Researcher: A tryptophan in the nanobody's CDR1 lies across strands and loops of the target, a YdhG-like domain-containing protein from Bacteroidota.

The target sequence is: MTPPSQLDQFLASYDEQIIYNALVLRELVISTLPDITEQIDVSAKMIAYCYGNKYAELICVIIPSKKGLKLGFNRGTSLPDPNGLLKGTGKISRYVEIKKTEDIQDPAVKVLIEEGLKLYREQITK

The starting nanobody is: DVQLVESGGGLVQPGGSLRLSCAASGDLGWNNDMGWYRQAPGKQRELVATIDNDGDANYADSVKGRFTISRDNAKNTVYLQMNSLRPEDTAVYYCNARQTLLGRPATHYWGQGTLVTVSS

Modelled complex:
Amino acid sequence: MTPPSQLDQFLASYDEQIIYNALVLRELVISTLPDITEQIDVSAKMIAYCYGNKYAELICVIIPSKKGLKLGFNRGTSLPDPNGLLKGTGKISRYVEIKKTEDIQDPAVKVLIEEGLKLYREQITK
Amino acid sequence: DVQLVESGGGLVQPGGSLRLSCAASGDLGWNNDMGWYRQAPGKQRELVATIDNDGDANYADSVKGRFTISRDNAKNTVYLQMNSLRPEDTAVYYCNARQTLLGRPATHYWGQGTLVTVSS
């Protein structure tokens, strides 16, 4: 038996449905963002996705909780959101609430991840 | 840039109640803890209560059963309901928000404080 991964250990304290949805959302993020770096921050209770180690290069984060998940976007106010999925009161950050597996299957979620990548690429090619 | 604004302090008799509020402005990020600390004259600042985004609270032993922390995430506001107040609860009460940053030590923000006086 292999030792539990850091991801398995990070998710272990959450209910089985939260774990399942986090893994489904994770697969969507990884499959949408080519060569993205995954960083698990246990003290922050989040899984970060960026093309570097700096917060400014963050594309999105998965934030599990006892009640569901958030898919966070650092510059969420700069993303097109025609379906009104983005929530939050931060100055520039926003998130999508994920309460059930079907929420992840909404094509608008993948589109937001793609727009996050587009915004990042525009910033670095200036 | 985060600002914390406390309200609700005042003078109350022993056995009385007060409710403190703290509204956060600015960007606390997606996951943060909020809480209350207090400092009596001549003493060190001590933790009173904390609450995370899920509503899980921790309390100092000296206030368990008498104080209740709660939060409204939509308003970025934390509350401290203080019941059965005692003279030893007299202190300046400070709101705290702990902003979690990827790959860095957490950043703490502090309010200016609100005075609670419990006296006959």

Modeller: Every structure and binding effect here is computed rather than measured. Numbering runs sequentially along each chain, not by an antibody scheme. That tryptophan, W30, touches target residues including Y55, L58, V61 and F73, while the binder's CDR2 meets S65 and K66, and its CDR3 reaches D41.

Researcher: In CDR2, D54 hydrogen-bonds to target S65 and the backbone of K66. Does D54L weaken the interaction?

Modeller: No, the predicted interaction tightens. L54 settles against target G68, L69, K70, E97 and K99, with a backbone hydrogen bond to K99, and binder D52 takes over the bond to S65. Binder D27 and W30 gain hydrogen bonds to target K91 and S93 respectively, though W30 loses touch with L58, F73 and N74. Leucine probably suits the hydrocarbon stems of the long charged side chains around it. This candidate becomes the best design so far.

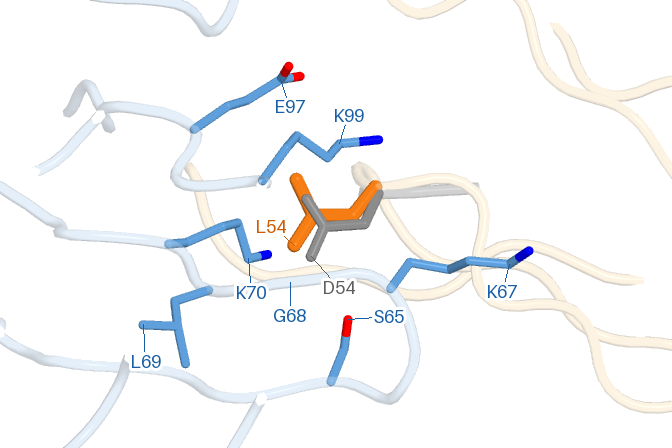
D54L near target S65, K70, E97 and K99, with the old binder laid onto the new pose, the old side chain gray, the new one orange and target residues blue. In every panel, a dashed line is a polar contact in that particular model; some don't hold up in repeat predictions, and the text doesn't count them.

Researcher: The backbone of G103, in CDR3, hydrogen-bonds to target D41. Does G103P lose or gain affinity?

Modeller: It is predicted to lose a great deal, and no reliable bound arrangement emerges. Proline has no amide hydrogen to donate and restricts the backbone, so it probably breaks that bond and distorts the loop.

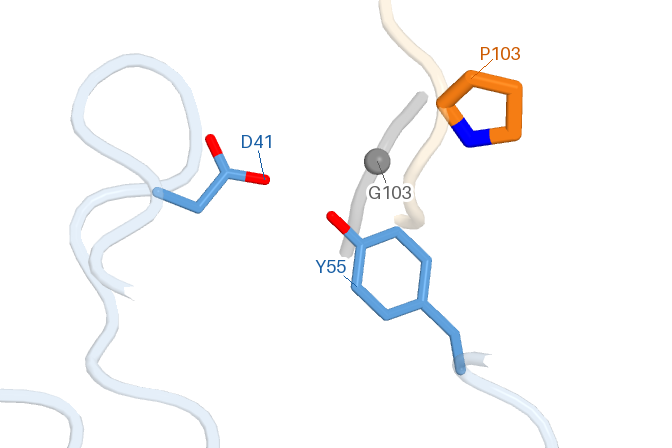
G103P laid onto the earlier pose, beside target D41 and Y55.

Researcher: R98 in CDR3 only grazes target S43. Identify the impact of R98K on binding strength.

Modeller: Computed binding strength is essentially unaffected. The lysine makes no lasting contact with the target, and keeping the charge at such a peripheral position plausibly changes little. R98 stays.

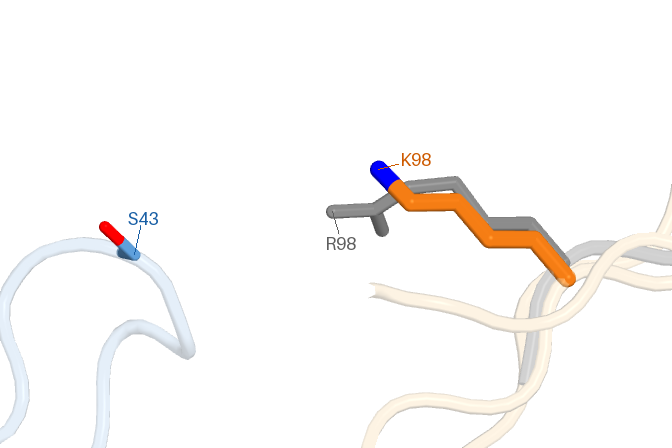
R98K beside target S43.

Researcher: G55 in CDR2 brushes target K67. Could G55W give the binder a tighter hold?

Modeller: No, the modelled hold is far looser, with no dependable placement on the target. This turn may need glycine's backbone freedom, or may have no room for an indole ring.

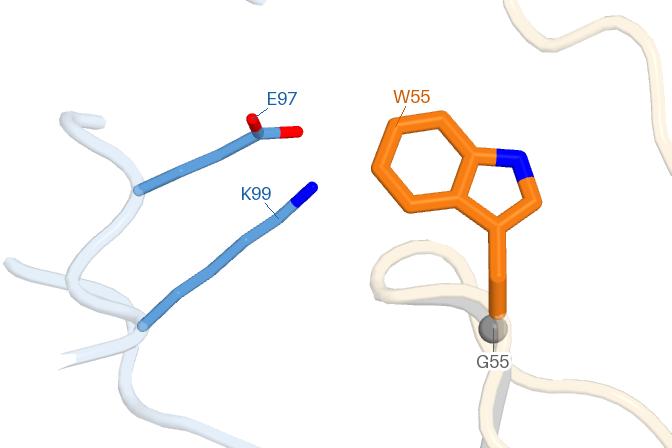
G55W with target E97 and K99.

Researcher: L101 in CDR3 makes only glancing contact with target A44. What happens to binding with L101D?

Modeller: It is predicted to go up by a large margin. D101 itself only skims target A44 and M46. Elsewhere, binder W30 regains target L58, F73 and N74 while leaving M46 and I63, and binder N53 loses contact with target Y95. The aspartate's own contacts don't explain the gain, so the effect may be indirect, through how the loops sit. The best design so far now carries D54L and L101D.

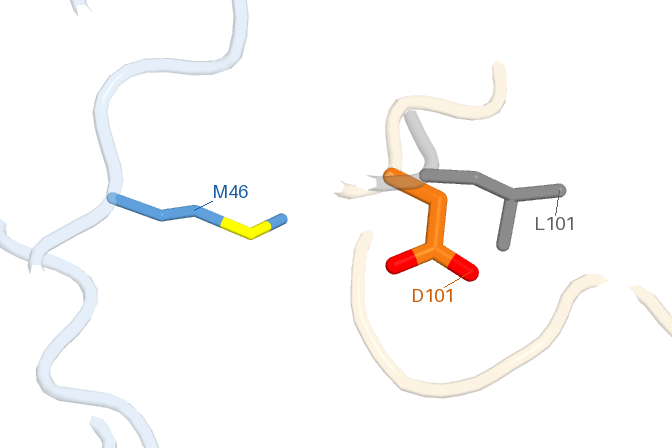
L101D beside target M46.

Researcher: G29 in CDR1 lightly touches target G90 and S93. If G29L went into the binder, would the complex be more or less stable?

Modeller: Much less stable in the prediction, which cannot place the binder with confidence. A bulky side chain here may crowd the target loop and dislodge the binder's neighbouring W30.

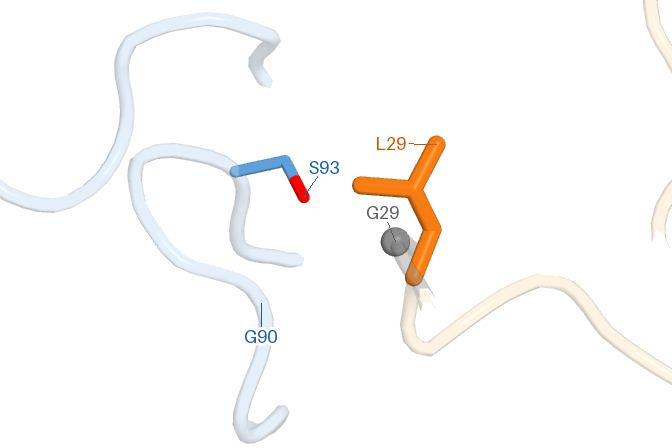
G29L laid onto the earlier pose, near target G90 and S93.

Researcher: N31 in CDR1 rests against target M46 and I63 and hydrogen-bonds to K70. Does N31R weaken the interaction?

Modeller: Yes, it greatly weakens the predicted interaction, leaving no trustworthy contacts to read. Asparagine can accept a hydrogen bond from lysine, whereas arginine would bring extra length and a like charge, probably a poor match for target K70.

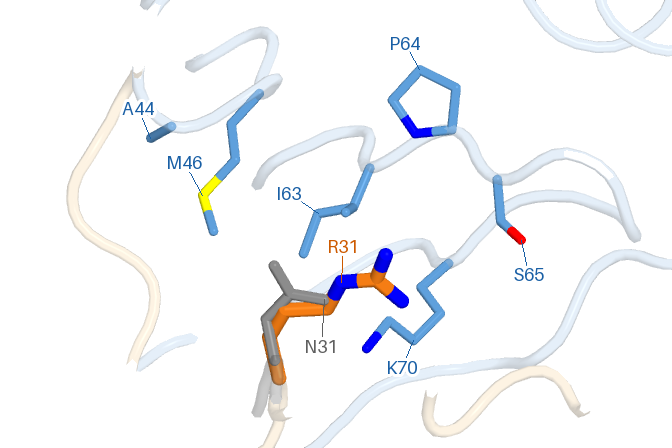
N31R laid onto the earlier pose, among target M46, I63 and K70.

Researcher: D56 in CDR2 lies against target K66 and K67. Tell me whether D56K loses or gains affinity relative to the best design so far.

Modeller: Its expected affinity falls sharply, and the binder's position becomes uncertain. The likely cause is repulsion from setting a lysine beside the target's lysines.

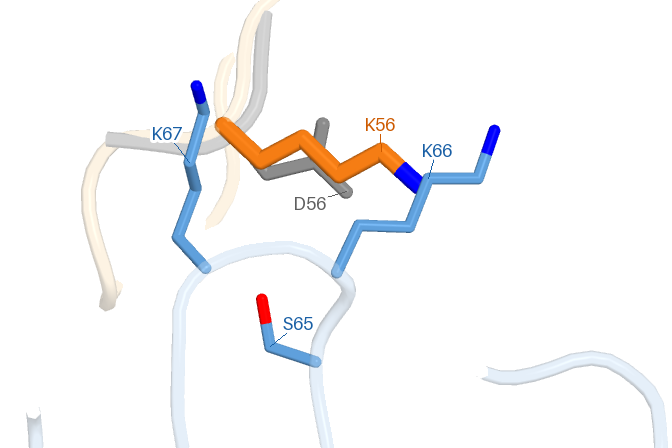
D56K laid onto the earlier pose, beside target S65, K66 and K67.

Researcher: D56G instead removes the side chain that meets those lysines. What is its impact on binding strength?

Modeller: Predicted binding strength is about the same. G56 hardly reaches target K66 and K67, but binder A57 gains a backbone hydrogen bond to K66, which may compensate. Avoiding a positive charge here seems to matter more than keeping a negative one. The swap is not carried forward.

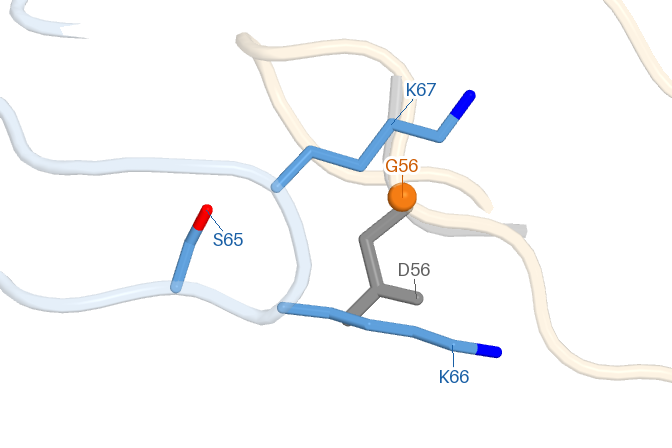
D56G beside target S65, K66 and K67.

Researcher: D52 in CDR2 hydrogen-bonds to target S65. Could D52Y tighten the hold?

Modeller: No, the computed hold is much looser, and no convincing complex forms. A short carboxylate suits a nearby serine hydroxyl. Tyrosine probably overshoots that partner and crowds the interface.

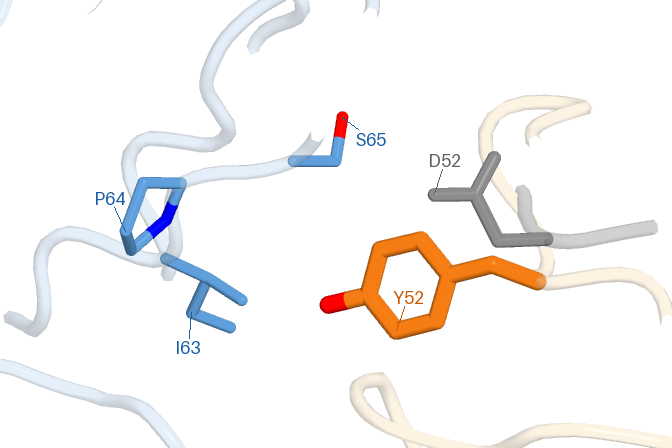
D52Y with target I63, P64 and S65.

Researcher: Its neighbour N53 leans on target K70 and hydrogen-bonds to it. What happens to binding in the N53R candidate?

Modeller: It is predicted to go down steeply, with no well-defined binding mode. As at binder position 31, arginine would replace a hydrogen-bond acceptor with a long positive side chain, which target K70 probably repels.

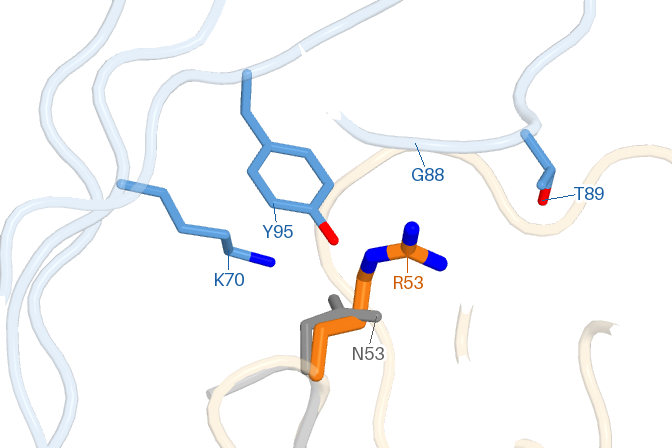
N53R laid onto the earlier pose, near target K70, T89 and Y95.

Researcher: T100 in CDR3 just skims target A44 and M46. With T100P, would the complex be more or less stable?

Modeller: Far less stable as modelled, and its geometry is unresolved. Such faint contacts don't account for the loss. Proline may force a backbone shape that misplaces binder L102 and G103, which do engage the target.

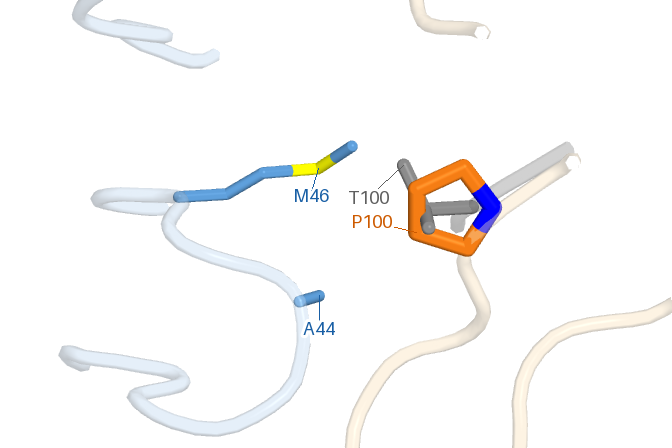
T100P laid onto the earlier pose, beside target A44 and M46.

Researcher: Back in CDR2, L54 sits against target G68, L69, K70, E97 and K99. Does L54A weaken the interaction?

Modeller: Yes, the predicted interaction is far weaker, without a reliable fit to the target. Alanine's methyl group is presumably too small to cover the surface that leucine spans.

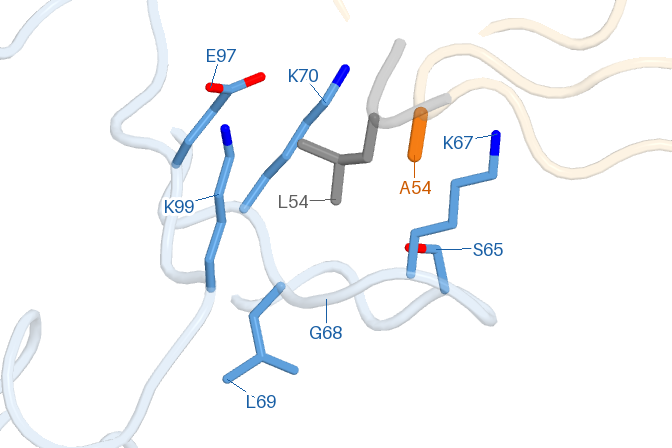
L54A among target G68, L69, K70, E97 and K99.

Researcher: G29P replaces the CDR1 glycine that brushes target G90 and S93. Does this candidate lose or gain affinity?

Modeller: It loses heavily in computed affinity, and no clear placement emerges. Since leucine also fares badly, this position may need glycine's small size, its unusual backbone angles, or both.

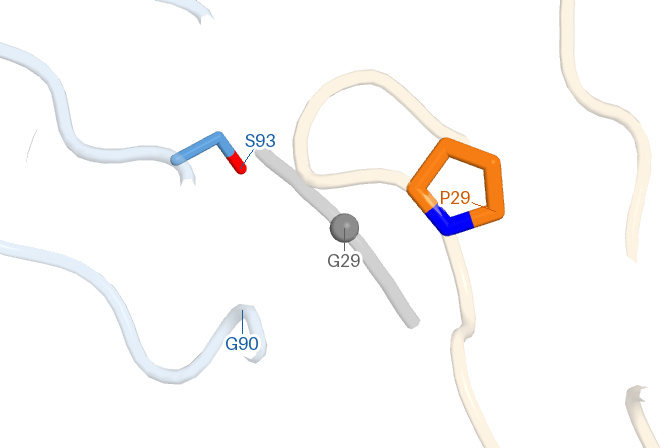
G29P near target G90 and S93.

Researcher: N53H puts a ring in place of the CDR2 amide bonded to target K70. Identify its impact on binding strength.

Modeller: Modelled binding strength decreases greatly, and the new contacts are too uncertain to describe. Histidine is mostly neutral, so charge alone is unlikely to explain both swaps here. Asparagine's compact shape and hydrogen-bond geometry probably matter.

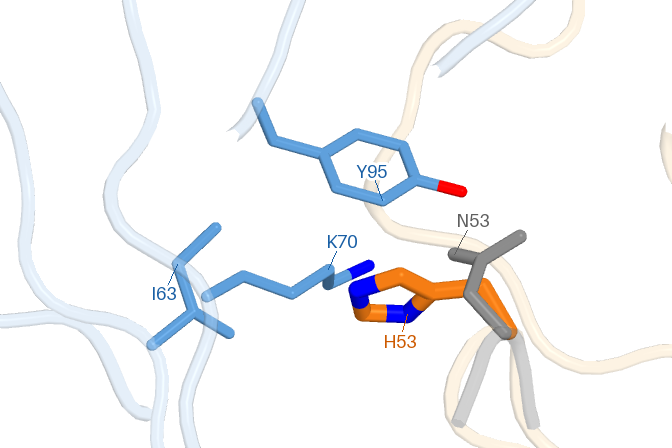
N53H laid onto the earlier pose, near target I63, K70 and Y95.

Researcher: Could L54Y give a tighter hold where the binder's leucine meets target G68 to K70, E97 and K99?

Modeller: No, a far looser hold is predicted, with no settled orientation. Tyrosine's long, rigid ring may not fit where leucine's branched side chain does. Together with alanine, this suggests a narrow preference for size and shape.

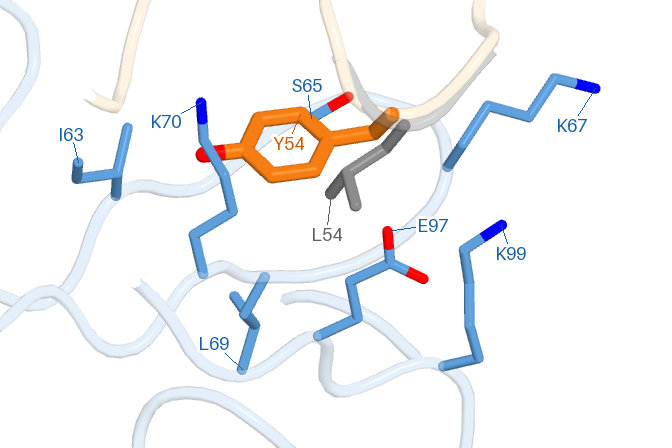
L54Y laid onto the earlier pose, among target L69, K70, E97 and K99.

Researcher: L54D puts the original aspartate back in place of the leucine on that same patch. What happens to binding?

Modeller: It is expected to drop far below the best design so far, and the binder cannot be positioned reliably. Aspartate gives up the nonpolar packing and may be repelled by target E97. L101D apparently cannot make up for losing the leucine.

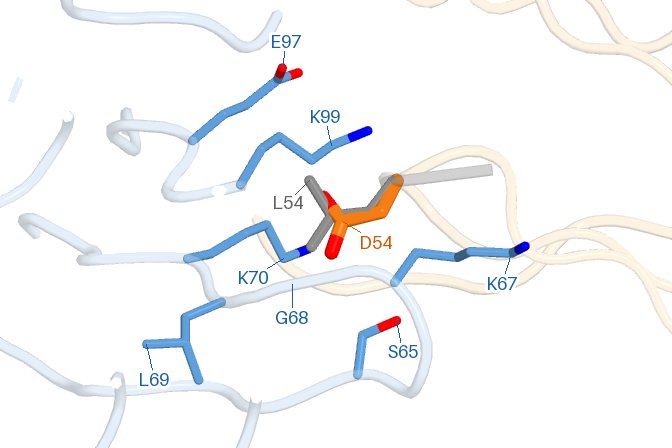
L54D among target S65, K70, E97 and K99.

Researcher: Which design is best overall?

Modeller: The one carrying D54L and L101D. It is predicted to bind far better than the start, with moderate confidence in its modelled interface.

Its sequence is: DVQLVESGGGLVQPGGSLRLSCAASGDLGWNNDMGWYRQAPGKQRELVATIDNLGDANYADSVKGRFTISRDNAKNTVYLQMNSLRPEDTAVYYCNARQTDLGRPATHYWGQGTLVTVSS

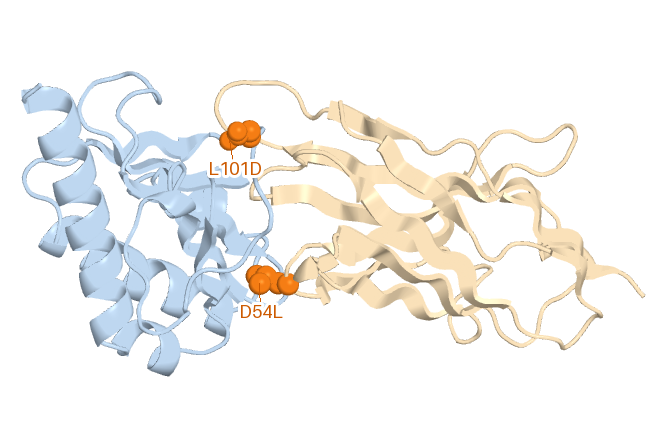
The whole final complex, with the target pale blue, the binder pale orange and the side chains from D54L and L101D as orange spheres.

Researcher: What does this target want from a binder?

Modeller: The predictions favor hydrophobic anchors surrounded by short polar side chains. Binder W30 covers target L58, V61 and G72 to N74, and binder L102 meets M46, A48, Y55 and L58, though no swap probes either anchor. At position 54, leucine is preferred over alanine, tyrosine or aspartate. Around these, N31 and N53 hydrogen-bond to target K70, D52 to target S65, and the G103 backbone to target D41. Aspartate is favored over leucine at 101, for reasons the contacts leave open.

The predictions argue against positive side chains at binder positions 31, 53 and 56, which face target lysines, and against rings at 52 and 53. They also favor keeping glycine at 29, 55 and 103 and avoiding proline at 100, since even a residue that scarcely meets the target may shape a loop that does.